# Fitting a minibinder to a bacterial CinA family protein

We start with a helical minibinder of 94 residues, placed against a bacterial CinA family protein. Every structure and every verdict on binding here is computed, not measured.

The target: MARGLRLATAESCTGGLLSKVITDLPGASGCYSGGLIAYSNDIKVRHLGVDPMALERHGAVSRIVALQMAFGACRSFSADLAMSVTGIAGPGGGTKDKPVGTVWLAVAMSTGTGIARQELFDGDRTTVRESSVVAVLHMALQAIARL

The starting binder: MSRERAVAFYLRGLLQHVLRFFSSDDIEEVAEKVEEELKSVAKEFKESFLSLLDESEESGGDESPEEERNYENILRVMNRGEKELVEFFRELRQ

Here is the predicted structure of the unmutated complex.
């Protein structure tokens, strides 16, 4: 018997690459409910319930915003687990404190558990986006195995 | 095999494991199978990636240093993730 678990995504810097990779797999409709590309802060607030104060204080590329994005996707898509990615893929947009390649990844479960991880990926825009997808999938596997 | 195909091959393997966990009611059986398959996929990907580097050098080596560095960067992320997952699944069984 299948577990019947549902998966969702919330993307920013990956621009849909995570959901594209998931949906490339035949049979993904059996567990993937959907995702949101929250490319602007307004969309993170309105559609994922990200706290505007968290965005103001910590920026979109932060632990708290990544977690809120993942929990927001769990709620919005009625998912058991959601993955989120927010970061600076480049070539521009970096700062001294958050250089290009800075990415926050999160996995949230509908039970209230959340895990977040910061990465500093090397490489061009495409490499940072691909690395983000690889890394968040590794995190999701660990989280799923504990359910 | 191009870089894009090699990356896609690795990601397909990871996603098949995710779907297997979501579709199975025996998590310990899936965890054991996932560990075996992760090792196999990682080995095959590394061999495919090294083959791509060799073919590039034999074909005149016109790949830019930046492109070679980008290949190495994503491989590093994959290797670290594989190592962490193998350690995680070993701990999960204890």
């Amino acid at each position: 018997m299948a577990r019947g678990l549902r998966l969702a995504t919330a993307e920013s810097c990956t621009g849909g690459l995570l959901s594209k990779v998931i949906t490339d797999l035949p049979g993904a409709s059996g567990c993937y409910s959907g995702g949101l590309i929250a490319y602007s802060n307004d969309i993170k607030v309105r559609h994922l319930g990200v706290d505007p104060m968290a965005l103001e204080r910590h920026g979109a590329v932060s632990r708290i915003v990544a977690l809120q994005m993942a929990f927001g996707a769990c709620r919005s898509f009625s998912a058991d687990l959601a993955m989120s990615v927010t970061g600076i893929a480049g070539p521009g947009g970096g700062t001294k404190d958050k250089p290009v390649g800075t990415v926050w990844l999160a996995v949230a479960m509908s039970t209230g558990t959340g895990i977040a991880r910061q990465e500093l990926f090397d490489g061009d825009r495409t490499t940072v986006r691909e690395s983000s997808v690889v890394a968040v999938l590794h995190m999701a596997l660990q989280a799923i195995a504990r359910l | 095999m191009s870089r894009e195909r090699a990356v896609a091959f690795y990601l397909r393997g990871l996603l098949q494991h995710v779907l297997r966990f979501f579709s199975s009611d025996d998590i310990e059986e899936v965890a054991e199978k996932v560990e075996e398959e992760l090792k196999s996929v990682a080995k095959e990907f590394k061999e495919s990636f090294l083959s791509l580097l060799d073919e590039s050098e034999e074909s005149g080596g016109d790949e830019s240093p930046e492109e070679e560095r980008n290949y190495e960067n994503i491989l590093r992320v994959m290797n670290r993730g594989e190592k962490e997952l193998v350690e995680f699944f070993r701990e999960l069984r204890q």

The binder's helix 1 lays L11, L15, L19 and F22 across a hydrophobic stretch that includes the target's V21, L25, C31 and I144. Helix 3 runs alongside, from the target's D124 to its R146, mixing polar and nonpolar contacts. Each round mutates the best design so far.

## The edges of the interface

Round 1 changes L to I at position 92, a helix 3 residue that only grazes the target's A145. The variant is predicted to keep the starting affinity, and we leave it behind. Isoleucine grazes A145 too, so this similar side chain seems to offer nothing new.

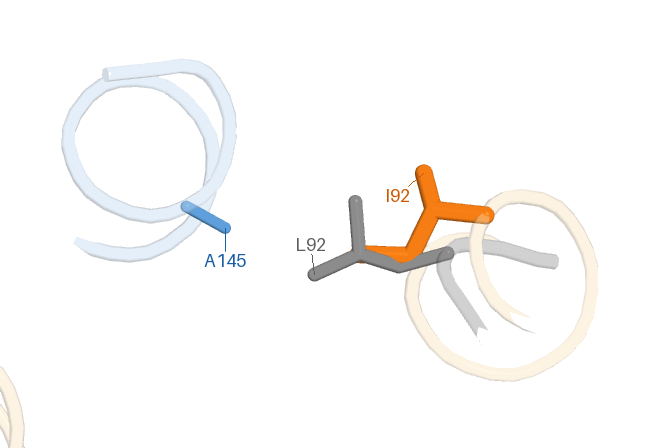
L to I at position 92 beside the target's A145, with the old side chain gray, the new one orange and target residues blue. Here and below, any dashes link polar atoms that lie close in one sampled model; the text follows the consensus of the predictions, so the two can differ.

Round 2 changes S to K at position 23 and I to Q at position 74. The serine brushes the target's M1 and A2, while the isoleucine rests against its E130. Predicted binding is judged far worse, with no reliable placement on the target. Either the added charge or the lost hydrophobic side chain could be responsible.

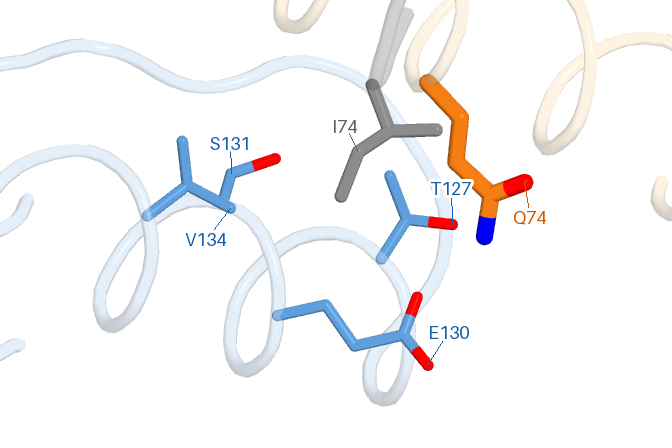
I to Q at position 74, with the target's T127, E130, S131 and V134.

Round 3 changes R to F at position 12, where the arginine lies against the target's L25. This makes predicted binding much weaker, and no dependable pose emerges. Phenylalanine might seem a natural partner for leucine, but a rigid ring may be a poor substitute for a flexible chain with a charged tip.

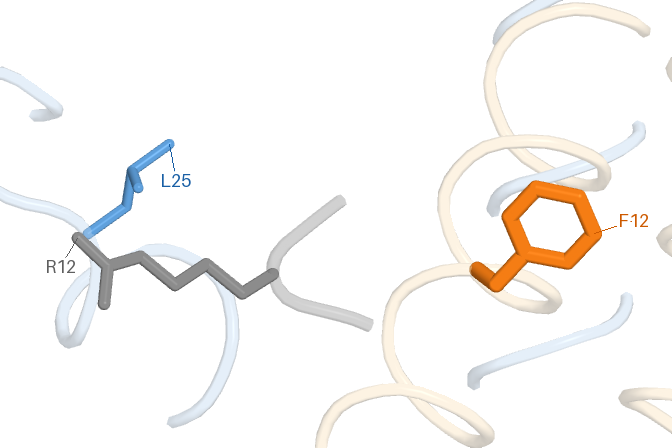
R to F at position 12, with the target's L25.

Round 4 changes N to Q at position 70 and F to V at position 88. The asparagine hydrogen-bonds to the target's D124 and touches T127; the phenylalanine covers its Q142, A145 and R146. The variant is expected to gain affinity, and becomes the best design so far. Q70 keeps a bond to the target's D124 backbone and adds one to T127. V88 gives up A145, which the binder's L92 now packs against. Longer reach or reduced bulk could explain the gain.

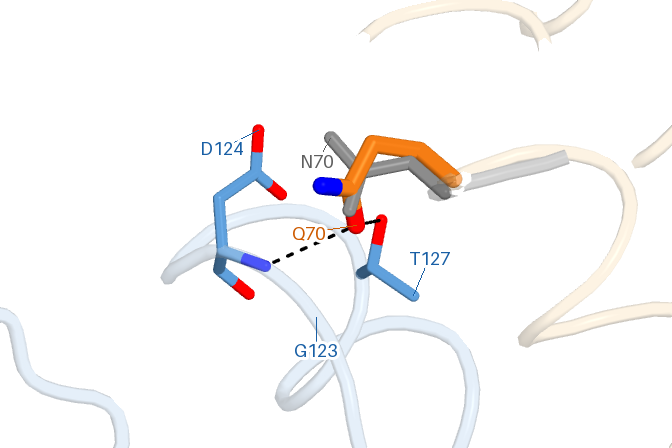
N to Q at position 70, with the target's G123, D124 and T127.

## The target's strand and neighboring residues

Round 5 changes R to T at position 80 and L to A at position 92. The arginine forms a salt bridge with the target's E119, close to its like-charged R117, and the leucine contacts A145. Computed binding comes out far worse, without a trustworthy pose. Both side chains shrink, so either contact could be the costly loss.

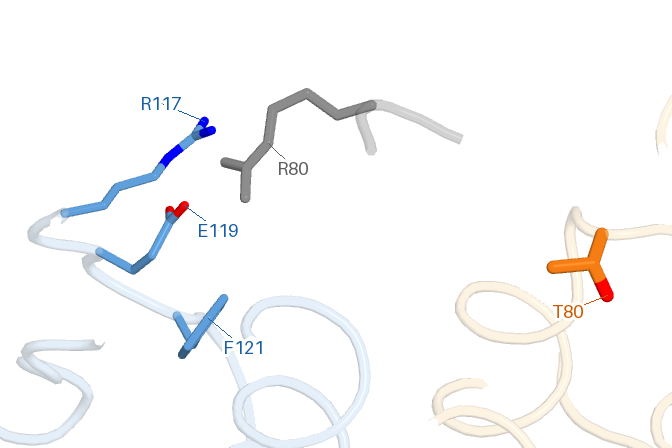
R to T at position 80, with the target's R117, E119 and F121.

Round 6 changes D to S at position 25, a loop residue currently without a steady target contact, and I to Q at position 74, against the target's E130. Together they make predicted binding much weaker, leaving the placement uncertain. Two poor variants now share Q74, which casts suspicion on a polar residue there without isolating it.

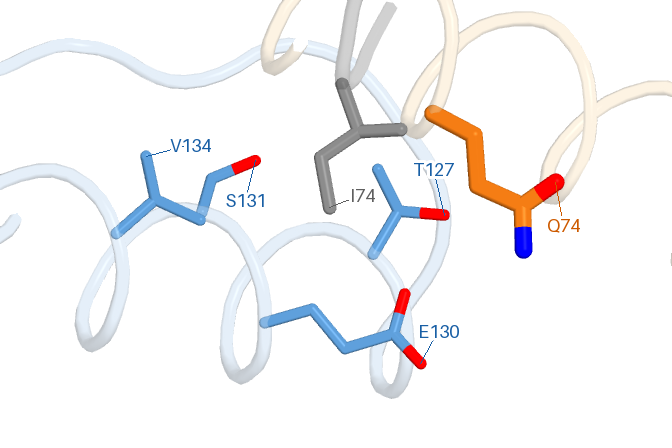
I to Q at position 74, near the target's T127, E130, S131 and V134.

Round 7 changes only R to L at position 80, the partner of the target's E119. The variant is predicted to lose much of its affinity and has no convincing pose. Leucine cannot form a salt bridge, so the charge pair probably matters despite the target's nearby R117.

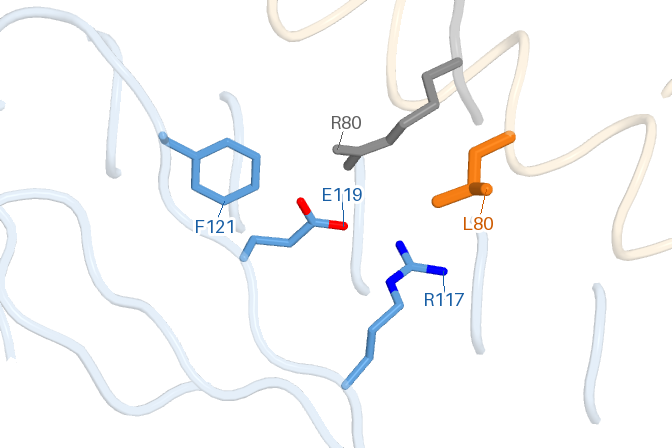
R to L at position 80, with the target's R117, E119 and F121.

Round 8 changes L to Q at position 14, which lies against the target's H138, and R to N at position 80, opposite E119. Modelled binding is judged far worse, and the binder finds no reliable seat. Losing the arginine could be enough, so we learn little about position 14.

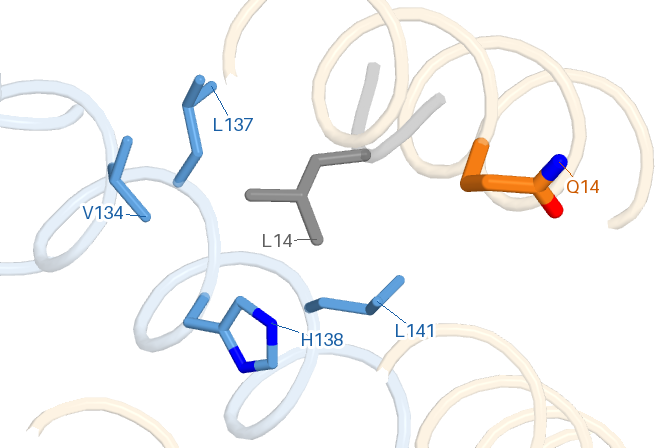
L to Q at position 14, with the target's V134, L137, H138 and L141.

Round 9 changes L to K at position 14, beside the target's H138, and Q to R at position 70, which bonds to its D124 backbone and T127. The pair makes predicted binding much weaker, with no credible pose. Burying lysine may be costly, or arginine may disrupt those hydrogen bonds.

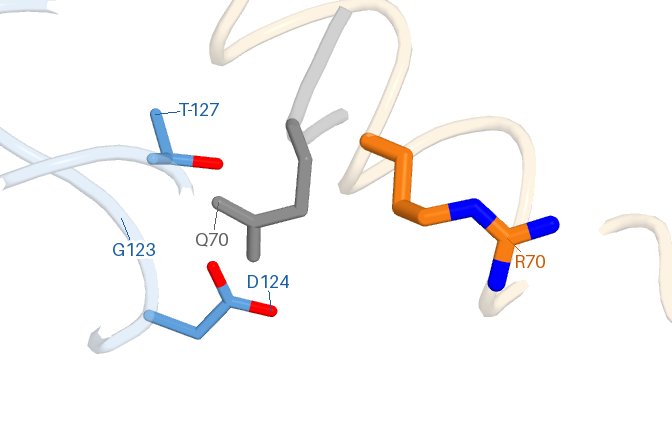
Q to R at position 70, with the target's G123, D124 and T127.

## Helix 1 and the hydrophobic patch

Round 10 changes F to L at position 22, where the ring meets the target's L5, L7 and I144. The variant is predicted to gain affinity, and we carry it forward. Leucine keeps those contacts, adds the target's C31, and makes backbone hydrogen bonds with its G4 and L5. The smaller side chain probably lets the end of the helix settle closer.

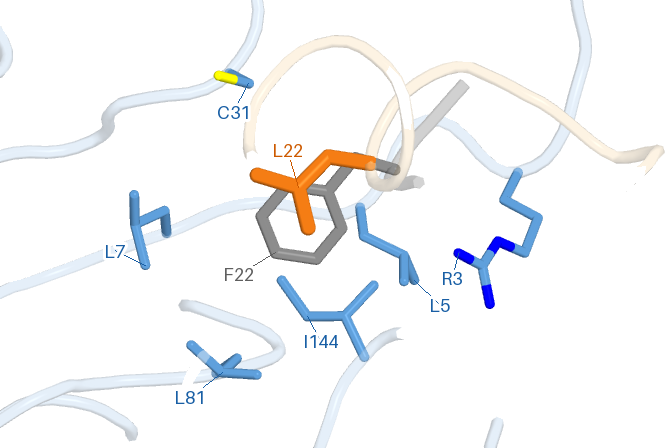
F to L at position 22, with the target's L5, L7, C31 and I144.

Round 11 changes L to R at position 19, which sits against the target's L25 and C31. Predicted binding is judged far worse, and no pose can be trusted. A long, charged side chain is probably hard to accommodate against these nonpolar residues.

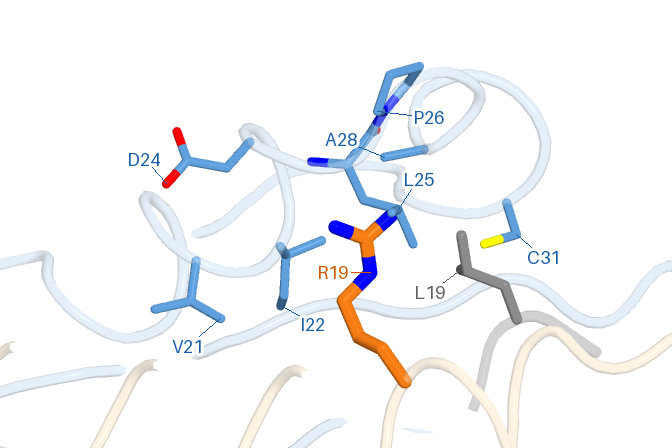
L to R at position 19, with the target's I22, L25, A28 and C31.

Round 12 changes V to N at position 7, against the target's E130, and Q to Y at position 70, the partner of its D124 and T127. This makes computed binding weaker. N7 makes only glancing contact, and Y70 leans on the target's T127 and E130 without the glutamine's hydrogen bonds. The binder's L11 and L14 each lose a contact too, suggesting a looser fit from either mutation or both.

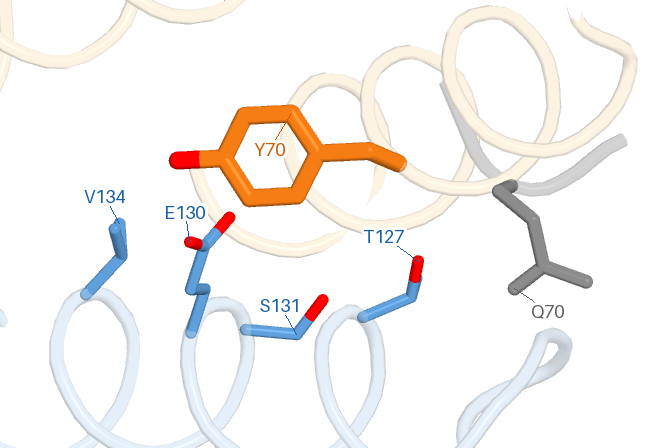
Q to Y at position 70, with the target's T127, E130, S131 and V134.

Round 13 changes R to A at position 12, next to the target's L25. The variant is expected to lose affinity sharply. The binder adopts a different pose, with A12 against the target's L137. Since both a ring and a small side chain fare badly, arginine's length or charge may help set the orientation.

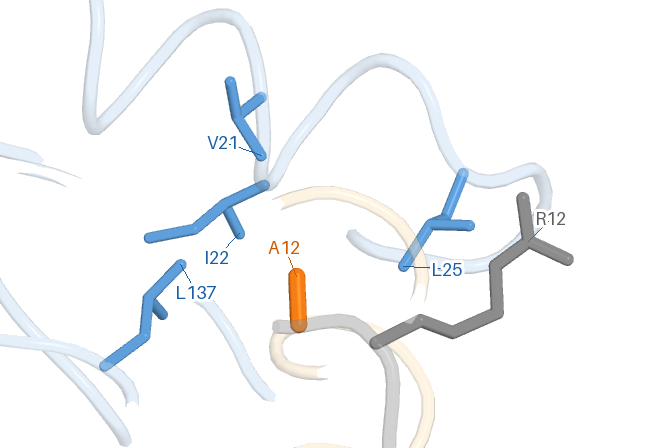
R to A at position 12, with the target's V21, I22, L25 and L137.

## Where the two helices flank the target

Round 14 changes R to Y at position 3 and N to L at position 73. The arginine bonds to the target's T127 and pairs with E130; the asparagine touches its D122. Predicted binding is judged about equivalent, so we keep neither. Y3 hydrogen-bonds to the target's E130, and L73 contacts its D122 and T127. These may offset the lost salt bridge and some packing lost elsewhere.

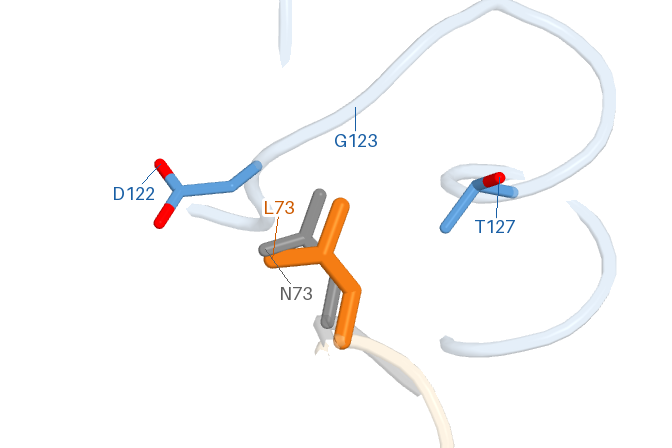
N to L at position 73, with the target's D122, G123 and T127.

Round 15 changes L to R at position 14, nestled against the target's V134, L137 and H138, and N to F at position 73, beside its D122. This makes predicted binding much weaker, with no dependable placement. Every polar replacement for L14 has fared badly, suggesting a hydrophobic site, though each came with another mutation.

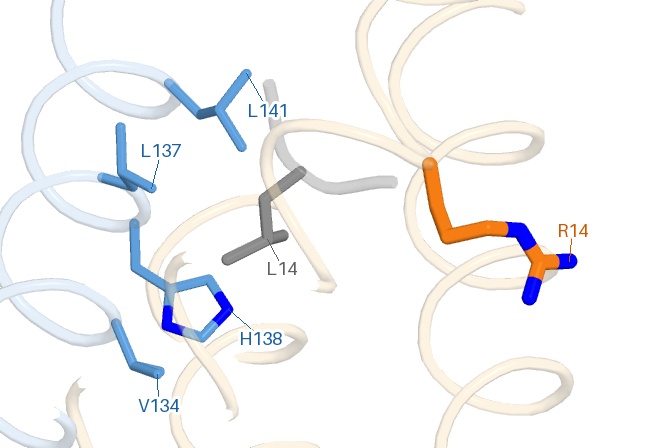
L to R at position 14, with the target's V134, L137, H138 and L141.

Round 16 changes L to A at position 15 and L to Q at position 19. The first leucine touches the target's V21, I22 and L137, the second its L25 and C31. The variant is predicted to gain affinity, and becomes the best design so far. A15 meets the target's V21 and L25, while Q19 keeps L25 and hydrogen-bonds to the G27 backbone. Less bulk may allow a better fit, and a neutral amide may suit a spot where arginine does not, but we cannot divide the credit.

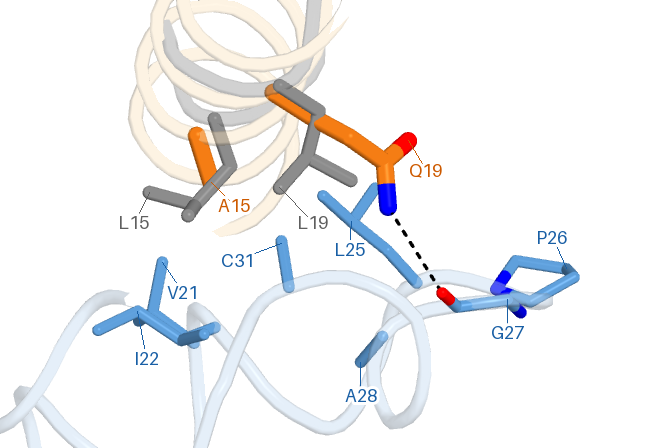
L to A at position 15 and L to Q at position 19, with the target's V21, I22, L25, G27 and C31.

Round 17 changes N to L at position 73, against the target's D122, and G to E at position 81, whose backbone bonds to its H138. Modelled binding is judged about the same, and neither mutation stays. L73 still touches D122. E81 forms a salt bridge with the target's R117 but also sits near its E119, so attraction and repulsion may cancel.

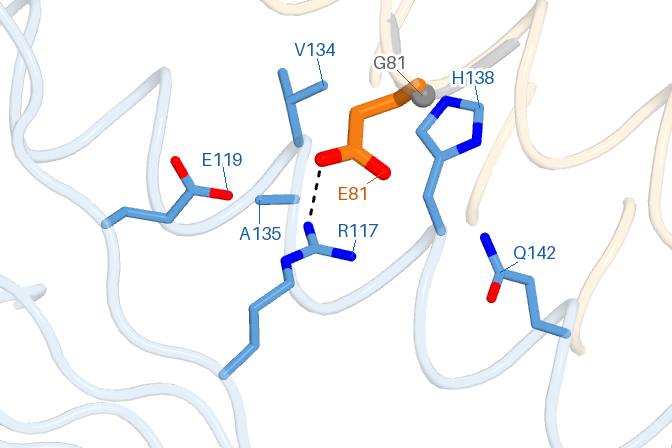
G to E at position 81, with the target's R117, E119, A135 and H138.

Round 18 changes R to Y at position 3, which engages the target's T127 and E130, and I to L at position 74, also against E130. The pair makes predicted binding stronger, and we keep both. Y3 hydrogen-bonds to E130, and L74 has no steady target contact. The binder's N73 gains a bond to the target's S131, while its Q70 lets go of D124. Helix 3 may sit differently, but the contacts do not clearly explain the gain.

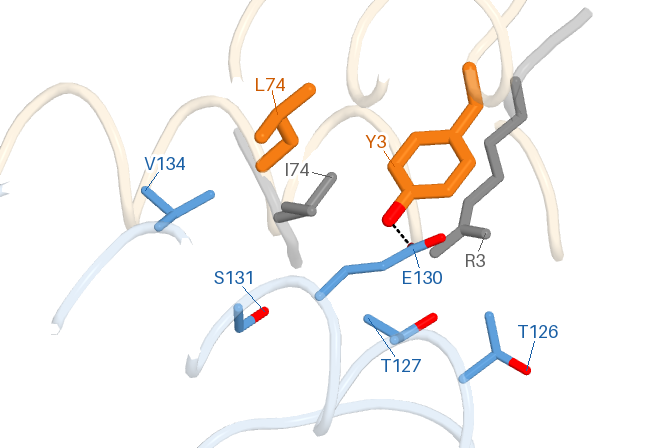
R to Y at position 3 and I to L at position 74, with the target's T127, E130, S131 and V134.

## The whole interface

That variant is the best overall, carrying Y3, A15, Q19, L22, Q70, L74 and V88. Its modelled interface is confident, and its predicted binding is far better than at the start.

The final binder: MSYERAVAFYLRGLAQHVQRFLSSDDIEEVAEKVEEELKSVAKEFKESFLSLLDESEESGGDESPEEERQYENLLRVMNRGEKELVEVFRELRQ

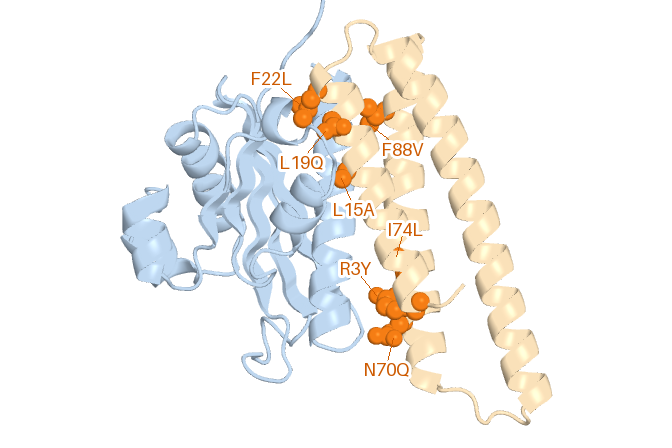
The final complex, with the target pale blue, the binder pale orange and the side chains that differ from the start as orange spheres.

So what does this target want? The predictions favor a hydrophobic face on helix 1 without excess bulk: leucine at position 22 against the target's L5, L7, C31 and I144, and probably leucine at 14 against its V134, L137 and H138. Alanine at 15 and glutamine at 19 are favored as a pair beside the target's L25.

They also favor keeping the binder's R12 against that L25 and its R80 paired with the target's E119. With less certainty, because these mutations come in pairs, they favor hydrogen-bonding side chains at positions 3 and 70, a nonpolar one at 74 and a compact one at 88. They argue against replacing R12 or R80, and against putting positive charge at position 19 or, probably, at position 14.